# Reading an antibody interface on a DUF35 protein

The target, a DUF35 domain-containing protein from a Deltaproteobacteria bacterium: MTGDRPEGDEPPAPEPVADRYYRGVISRVYYGSDSGTLRSEATGREYRFKFPFVEIVGPIPRVDGLREGMAVGFDLGWTSKGIRVTLIRVYD

The starting antibody Fv: VH: QVQLVESGGGLVKPGGSLRLSCAASGFTISKALMSWVRQAPGKGLEWVGRIMNEGGEVTTDYAAPVKGRFTFSRDDSKNTLYLQMSSLKTEDTALYYCTTNDRGNRRAPNSFAYWGQGTLVTVSS VL: DIQMTQSPSSLSASVGDRVTITCRASQSIDILLNWYQQKPGKAPKFLIYAASNLAGGVPSRFRGSGSGTDFTLTISSLQPEDFATYYCQQVLEFPLTFGQGTKVEIK

Predicted structure:
Amino acid sequence: MTGDRPEGDEPPAPEPVADRYYRGVISRVYYGSDSGTLRSEATGREYRFKFPFVEIVGPIPRVDGLREGMAVGFDLGWTSKGIRVTLIRVYD
Amino acid sequence: QVQLVESGGGLVKPGGSLRLSCAASGFTISKALMSWVRQAPGKGLEWVGRIMNEGGEVTTDYAAPVKGRFTFSRDDSKNTLYLQMSSLKTEDTALYYCTTNDRGNRRAPNSFAYWGQGTLVTVSS
Amino acid sequence: DIQMTQSPSSLSASVGDRVTITCRASQSIDILLNWYQQKPGKAPKFLIYAASNLAGGVPSRFRGSGSGTDFTLTISSLQPEDFATYYCQQVLEFPLTFGQGTKVEIK
């Protein structure tokens, strides 16, 4: 094993592509009630979602296409019961 | 072409009443978050309250200093928001703005994206 | 209620300077913070939403950052038209609350 390059010569990582959604991770899915929670990557704050009040956008636009640990984009909206997730973007 | 035009401000004595109007165009107010924000002369911005539809019902919230004295209502046929003020105090003296959210921006649902020019309320003896 | 505290209350700067304004929430608001610009005699203008996203038509010299309780607004190269008062606002819960404002004056 010869010719190893020093690790310090690696090129810098490419800049991430800008995205218009908040970033989060699905934390719970309750398939029986088409509901769940996600956690903001910025602070770890948990937000609730429930079909049909949440819109799911992506390859499988249904709650049964969501999995705990899945990284998603999301939007928020006010309700009389507090802030809730109104849109989940599932990435390819 | 969202426009908001406030009117109805004026001089009123403490304990008096006044009704402000906010005429909206370029959108349907019953489908938007509508708010009043006030600014006392030389001071900062203070949220007064909001009105919105939620699940087919009209809901409101008010800031504590005005709760019980101020009432929001809408005339949807005229696309106009009203602020009824009663039991006015000198500390209610302010420029009153009508505001609404950008319904097309899903990331800013609780935003004050559009503002009117304001209408001045002066409460003085 | 969530209190929002801005600093400084006012500042003076020259055209071309980098200006930084801070906003602190009394409790975590995640990224649910907006910024507004208000020029003398005018209504406030929506500047930034979700801590870091520019509203439509806002010049790229404006930048917002932060999450949780500590937020900043930066103007990378101050222009004459940036003379204004800037307000932060939390949008996590009612009552919606503003910071007290930061007046930016041109030297």
């Amino acid at each position: 094993m010869t010719g190893d390059r020093p690790e310090g010569d690696e090129p810098p990582a490419p800049e991430p592509v800008a995205d218009r959604y908040y970033r989060g991770v699905i934390s719970r899915v309750y398939y029986g009630s088409d509901s769940g929670t996600l956690r903001s990557e910025a602070t770890g704050r948990e937000y609730r979602f429930k079909f049909p009040f949440v819109e799911i956008v992506g390859p499988i636009p249904r709650v049964d296409g969501l999995r705990e640990g899945m990284a998603v984009g999301f939007d928020l909206g006010w309700t009389s019961k507090g802030i809730r997730v109104t849109l989940i973007r599932v990435y390819d | 072409q969202v426009q908001l035009v406030e009117s109805g401000g004026g001089l009123v004595k403490p304990g008096g009443s006044l009704r402000l109007s906010c005429a909206a165009s370029g959108f349907t107010i019953s489908k938007a978050l509508m708010s009043w924000v006030r600014q006392a002369p030389g001071k900062g911005l203070e949220w007064v309250g909001r009105i919105m539809n939620e699940g087919g019902e009209v809901t409101t919230d008010y800031a504590a200093p005005v709760k019980g004295r101020f009432t929001f209502s809408r005339d949807d046929s005229k696309n106009t928001l009203y602020l009824q003020m009663s039991s006015l105090k000198t500390e209610d003296t302010a420029l009153y703005y009508c505001t609404t959210n950008d319904r097309g921006n899903r990331r800013a649902p609780n935003s004050f994206a559009y503002w009117g020019q304001g209408t001045l309320v002066t409460v003085s003896s | 209620d969530i209190q929002m505290t801005q600093s400084p209350s006012s500042l003076s700067a020259s055209v071309g300077d980098r200006v930084t304004i801070t906003c602190r929430a009394s409790q975590s608001i995640d990224i649910l913070l907006n910024w507004y610009q208000q020029k003398p005699g005018k209504a406030p203008k929506f500047l930034i939403y979700a801590a870091s996203n520019l509203a439509g038509g806002v010049p790229s010299r404006f930048r917002g950052s932060g999450s949780g309780t500590d937020f900043t607004l930066t103007i990378s190269s101050l222009q004459p038209e940036d003379f204004a008062t800037y307000y932060c606002q939390q949008v996590l819960e009612f009552p919606l609350t503003f910071g007290q404002g930061t007046k930016v004056e041109i030297k």

The site combines strands bearing Y22, R45, Y47, D75, L76 and W78 with loops bearing R20, T43 and S80. Target residues have no prefix, while H: and L: mark the antibody's heavy and light chains, each numbered sequentially.

Every complex here is a model, and every binding outcome is computed rather than measured. Each variant is compared with the baseline, the best design so far.

## 1. How do R to T at position H:107 and F to L at position L:94 fare?

H:R107, in CDR-H3, lies against R20 and Y21 and makes backbone hydrogen bonds involving D19 and Y22. L:F94, in CDR-L3, rests on W78.

Prediction: The variant underperforms in silico, with no reliable binding mode. Lost reach at H:107, lost aromatic packing at L:94, or both could be responsible.

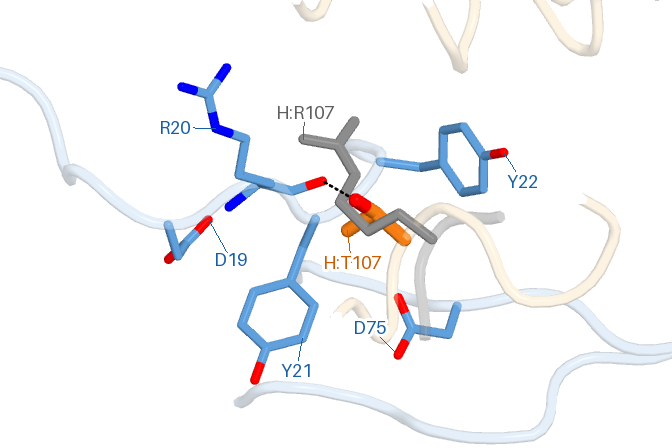
R to T at H:107 near D19, R20, Y21 and Y22, with the old side chain gray, the new one orange and target residues blue. Dashes in these pictures mark polar contacts in a single prediction; the description keeps to bonds found in a majority of the models.

## 2. What about D to A at position L:30 with I to L at position L:31?

Both sit in CDR-L1. L:D30 hydrogen-bonds to S40, T43 and Y47, while L:I31 touches Y22.

Prediction: Predicted affinity falls, and the model cannot place the antibody with confidence. Alanine cannot make those side-chain hydrogen bonds, though either substitution might contribute.

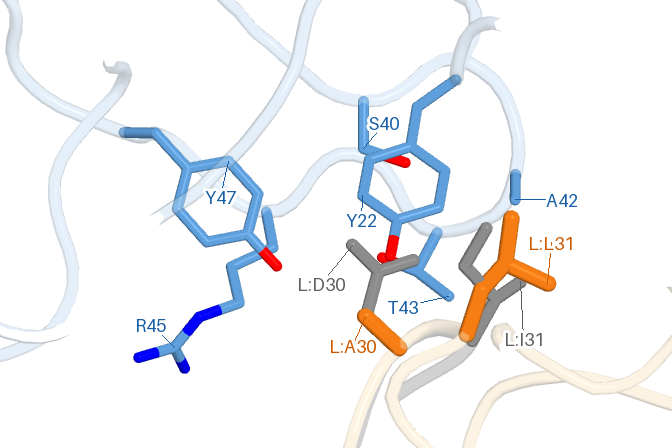
D to A at L:30 and I to L at L:31, overlaid on the earlier pose near Y22, S40, T43 and Y47.

## 3. What does I to L at position L:31 do alone?

This moves the branch point of the side chain touching Y22, leaving L:D30 in place.

Prediction: The variant strongly outperforms in silico and becomes the baseline. L:L31 contacts both Y22 and A42, suggesting a better fit. L:D30 gains contact with R45 and H:R106 bonds to Y21, while H:P109 eases off L76. The result also implicates alanine in the previous variant's loss.

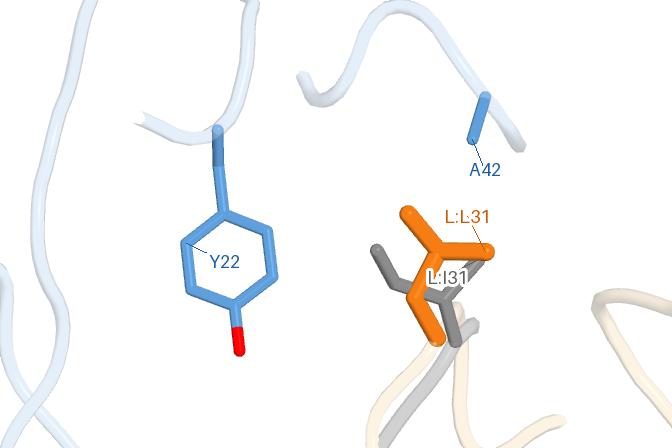
I to L at L:31 beside Y22 and A42, with the old binder overlaid on the new pose.

## 4. How does L to S at position L:92 fare?

L:L92, in CDR-L3, packs against R45 and I83.

Prediction: The predicted effect is strongly negative, and no dependable pose emerges. Small, polar serine probably cannot replace leucine's nonpolar packing.

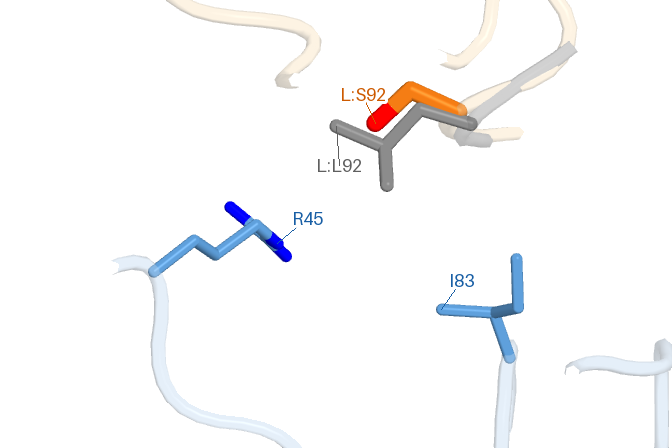
L to S at L:92, overlaid on the earlier pose near R45 and I83.

## 5. And L to Y at position L:92?

The same leucine, against R45 and I83, now gives way to an aromatic ring.

Prediction: This is expected to reduce affinity sharply, again without a credible pose. Since smaller and larger residues both lose, the spot seems to favor leucine's particular shape.

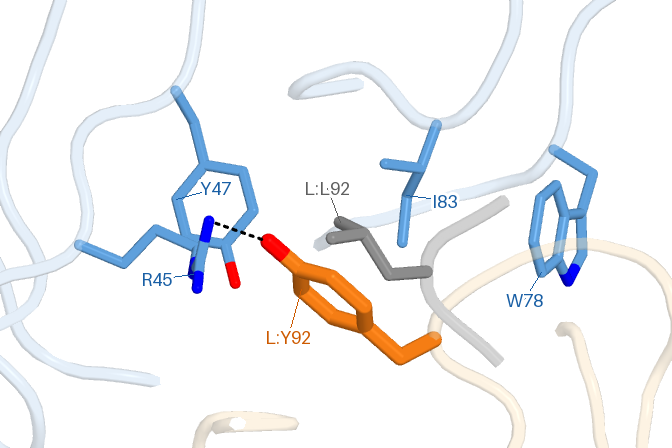
L to Y at L:92 near R45, Y47, W78 and I83.

## 6. What follows from S to I at position L:28 and F to I at position L:94?

L:S28, in CDR-L1, only grazes R45. L:F94 sits against W78.

Prediction: The variant is far inferior by the score, and its placement is uncertain. Both variants lacking the L:94 ring lose, hinting that it matters, but neither isolates it.

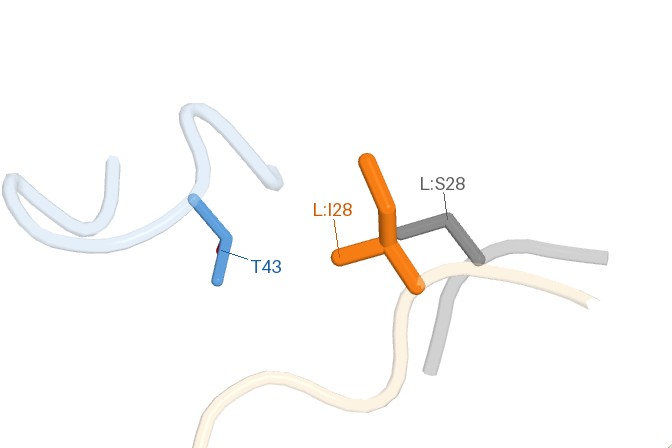
S to I at L:28 near T43.

## 7. How do N to Y at position H:110 and L to V at position L:32 compare?

H:N110, in CDR-H3, contacts W78. L:L32, in CDR-L1, spans Y22 and L76.

Prediction: Predicted affinity falls steeply, with no trustworthy complex. Tyrosine may crowd W78, or valine may be too short to span its neighbors.

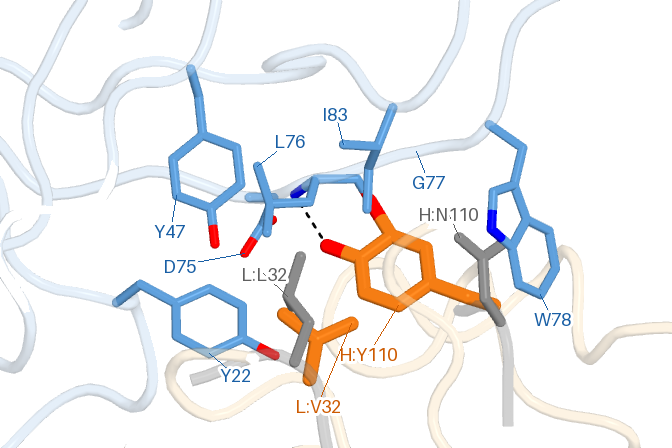
N to Y at H:110 and L to V at L:32 near Y22, L76 and W78.

## 8. What about V to M at position L:91 with L to K at position L:92?

L:V91 brushes W78 and I83, next to L:L92 on R45 and I83.

Prediction: The variant badly underperforms in silico and finds no convincing pose. Lysine removes leucine's shape and may repel R45, while methionine's part is unknown.

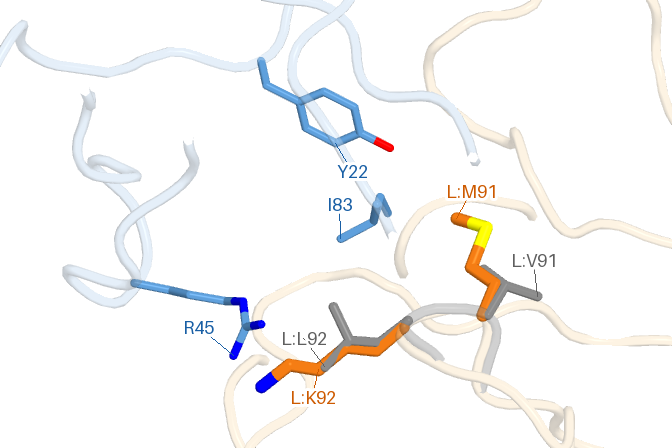
V to M at L:91 and L to K at L:92, overlaid on the earlier pose near R45 and I83.

## 9. How do P to N at position H:109 and L to W at position L:32 fare?

H:P109, in CDR-H3, makes slight contact with L76. L:L32 packs on Y22 and L76.

Prediction: The predicted effect is negative. L:W32 keeps both neighbors and adds a hydrogen bond to Y47, while H:N109 skims L76 and W78. Other contacts appear at W78 and T79, but H:R106 loses its bond to Y21. The contacts do not clearly explain the decline.

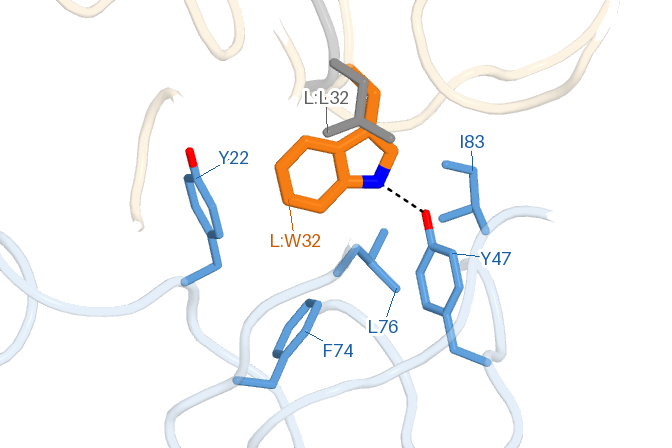
L to W at L:32 near Y22, Y47 and L76.

## 10. What happens with D to T at position L:30 and L to F at position L:92?

L:D30 bonds to S40, T43 and Y47, and both original residues touch R45.

Prediction: Predicted affinity drops sharply, leaving the pose unresolved. Threonine lacks aspartate's charge, and phenylalanine may fit as poorly as tyrosine appears to.

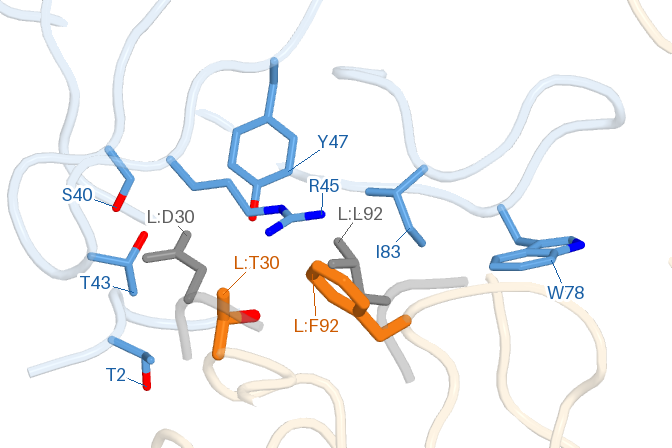
D to T at L:30 and L to F at L:92 near S40, T43, R45 and Y47.

## 11. What about P to W at position H:109 with D to N at position L:30?

H:P109 sits lightly on L76, and L:D30 engages three target hydroxyls beside R45.

Prediction: The pair is expected to reduce affinity greatly, and the model settles on no clear pose. Asparagine keeps aspartate's size but loses its charge and an acceptor oxygen. Bulky tryptophan could also disturb CDR-H3.

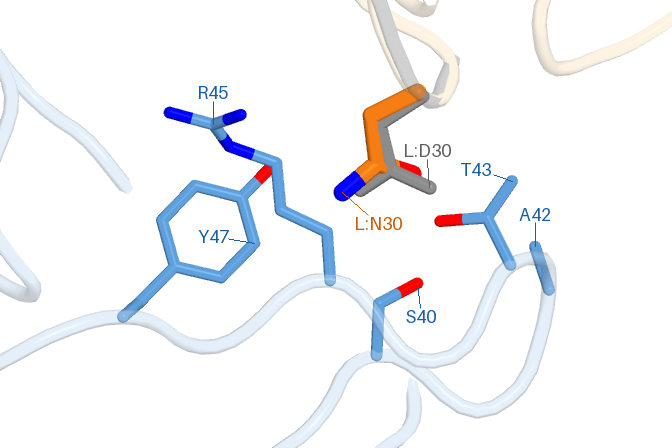
D to N at L:30, overlaid on the earlier pose near S40, T43, R45 and Y47.

## 12. How do N to T at position H:110 and D to G at position L:30 fare?

H:N110 lies against W78, while L:D30 bonds to S40, T43 and Y47.

Prediction: The variant is much inferior by the score, without a reliable placement. Every L:D30 replacement accompanies a loss, suggesting that its carboxylate matters, although H:T110 may share the blame.

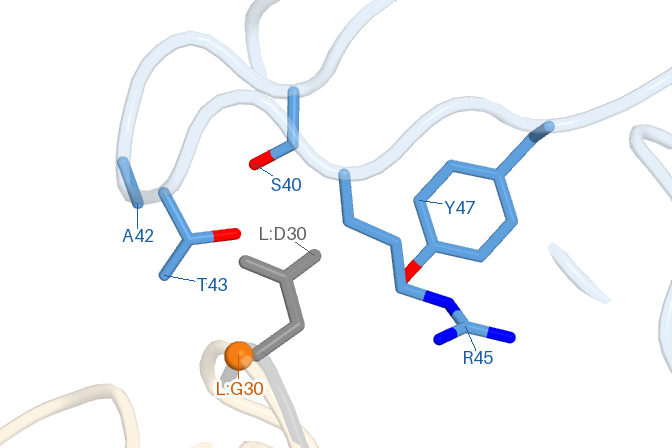
D to G at L:30, overlaid on the earlier pose near S40, T43 and Y47.

## 13. What do R to K at position H:106 and P to I at position H:109 do?

H:R106, in CDR-H3, hydrogen-bonds to Y21 and forms a salt bridge with D75. H:P109 just reaches L76.

Prediction: Predicted affinity falls. H:K106 pairs with E55 instead, and H:I109 only brushes L76, G77 and W78. Contacts appear at R20, T79 and I83, but L:D30 leaves R45. Losing proline's rigidity is one possible cause.

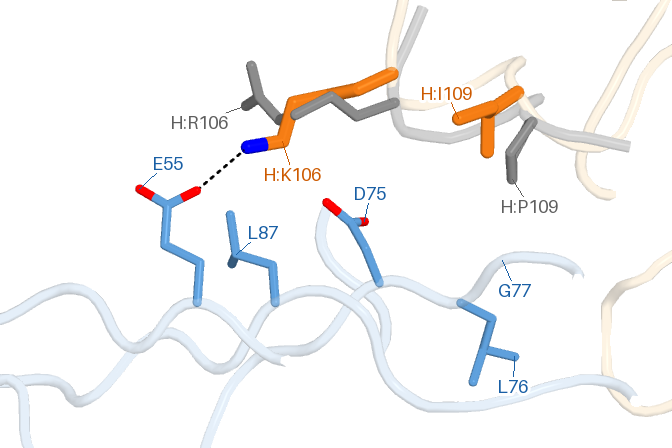
R to K at H:106 and P to I at H:109 near E55, D75 and L76, with the old binder overlaid on the new pose.

## 14. What about R to Y at position H:106 with N to L at position H:110?

H:R106 engages Y21 and D75, while H:N110 contacts W78.

Prediction: The variant outperforms in silico, and both substitutions carry forward. H:Y106 has no stable target contact, but H:L110 packs across L76, G77, W78 and I83. H:R107 leaves R20 and takes over the D75 salt bridge, and the L:L54 backbone bonds to R20. Leucine plausibly suits this nonpolar patch, though its effect is not isolated.

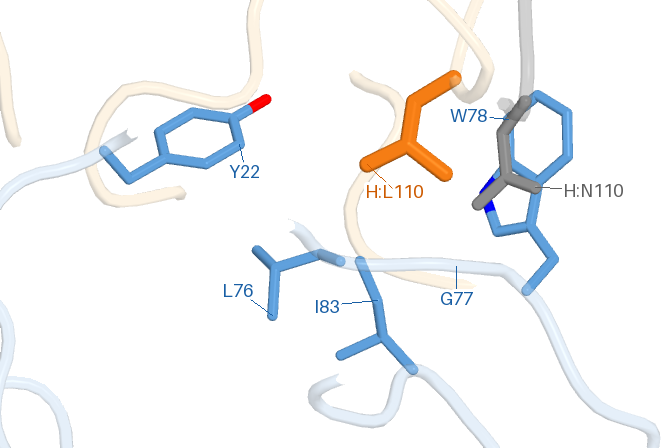
N to L at H:110 near L76, G77, W78 and I83.

## 15. How do S to L at position H:111 and L to H at position L:92 fare?

H:S111, in CDR-H3, grazes W78. L:L92 rests on R45.

Prediction: The predicted effect is heavily negative, with no dependable binding mode. Histidine continues the losses at L:92, and leucine at H:111 may add crowding.

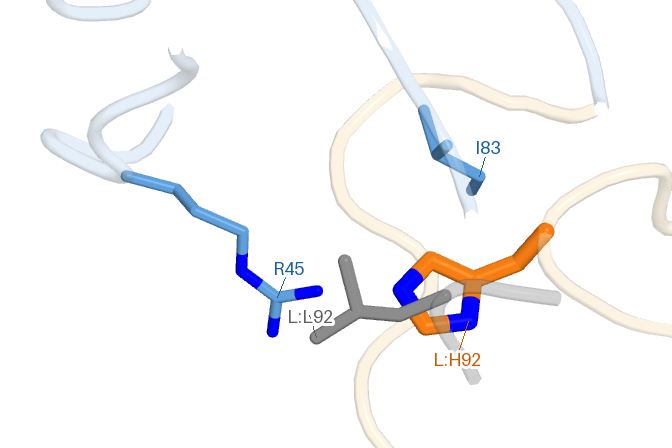
L to H at L:92 near R45 and I83.

## 16. What follows from A to V at position L:50 and L to D at position L:54?

Both sit in CDR-L2. L:A50 touches Y22, and the L:L54 backbone bonds to R20.

Prediction: Predicted affinity falls a long way, even though L:D54 forms a salt bridge with R20. L:V50 still meets Y22, but L:L31 no longer does. The larger valine may displace that packing, although aspartate could also be responsible.

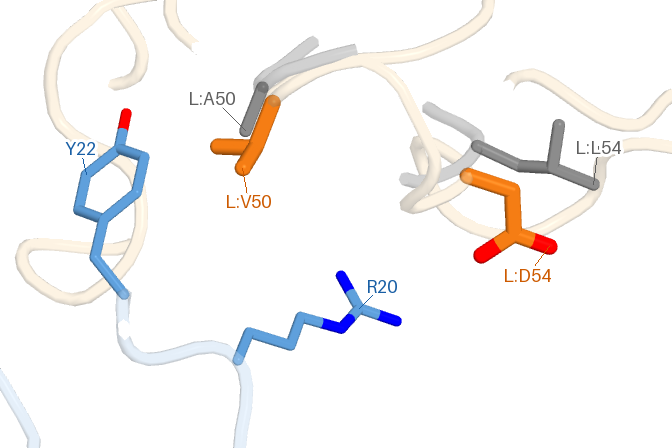
A to V at L:50 and L to D at L:54 near Y22 and R20.

## 17. What does Y to P at position H:106 do?

H:Y106 has no persistent contact with the target.

Prediction: The variant is about level by the score, so tyrosine stays. Proline brushes D75, while the bridge from H:R107 to D75 and the bond from L:L54 to R20 disappear. Neither those links nor the tyrosine ring seems essential.

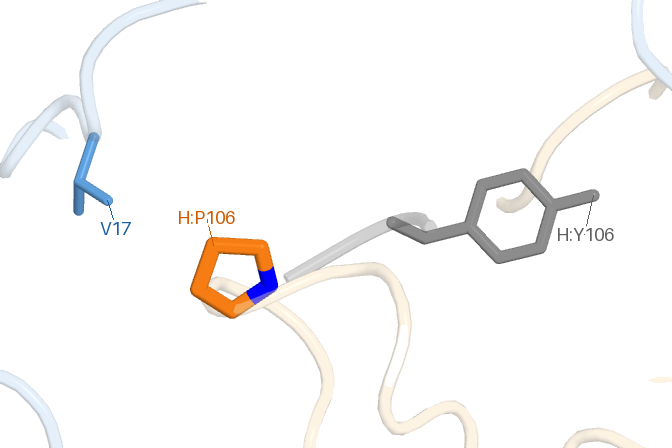
Y to P at H:106 near V17, with the old binder overlaid on the new pose.

## 18. How do N to I at position H:105 and S to G at position H:111 fare?

Within CDR-H3, H:N105 makes no lasting target contact, and H:S111 grazes W78.

Prediction: The pair is expected to enhance affinity and becomes the baseline. H:I105 stays clear of the target, and H:G111 still only skims W78. However, H:Y106 now hydrogen-bonds to E55 and H:R107 packs on L87, while L:L54 loses its R20 bond. The benefit may come indirectly from a reshaped loop.

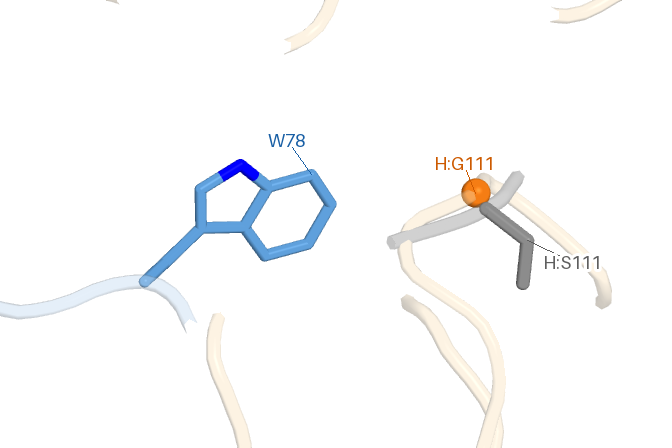
S to G at H:111 near W78.

## The final design

Variant 18 is the best overall, with a confidently modeled interface and predicted affinity far above the start. It carries I to L at L:31, N to I at H:105, R to Y at H:106, N to L at H:110 and S to G at H:111.

Its sequence: VH: QVQLVESGGGLVKPGGSLRLSCAASGFTISKALMSWVRQAPGKGLEWVGRIMNEGGEVTTDYAAPVKGRFTFSRDDSKNTLYLQMSSLKTEDTALYYCTTNDRGIYRAPLGFAYWGQGTLVTVSS VL: DIQMTQSPSSLSASVGDRVTITCRASQSIDLLLNWYQQKPGKAPKFLIYAASNLAGGVPSRFRGSGSGTDFTLTISSLQPEDFATYYCQQVLEFPLTFGQGTKVEIK

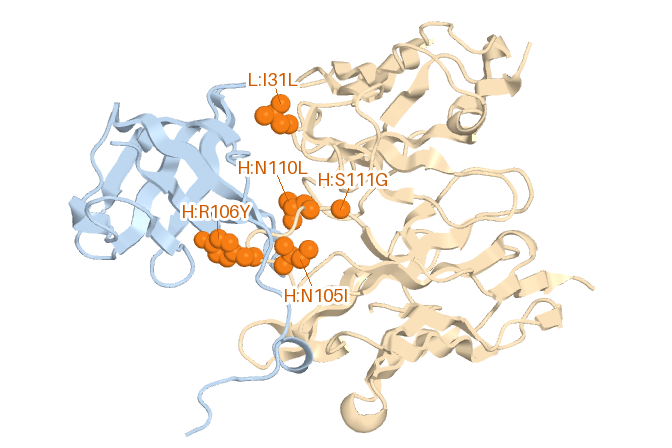
The final complex, with the target pale blue, the binder pale orange and side chains that differ from the start as orange spheres.

## What this target wants

The predictions favor aspartate at L:30, facing S40, T43 and Y47, and leucines at L:31, against Y22 and A42, and L:92, against R45. The leucine preferences rest on single substitutions, making them the best supported.

They also favor nonpolar packing around Y22, L76 and W78, supplied by leucines at L:32 and H:110, a small alanine at L:50 and phenylalanine at L:94. Arginine at H:107 reaches Y21, D75 and L87, while H:E54, never varied, hydrogen-bonds to S80. H:106 is more forgiving, and isoleucine at H:105 with glycine at H:111 appears to suit the loop.

The models argue against removing the L:30 charge, reshaping L:92 or, less certainly, replacing H:P109 or crowding Y22. An added hydrogen bond or salt bridge is not enough to ensure higher predicted affinity.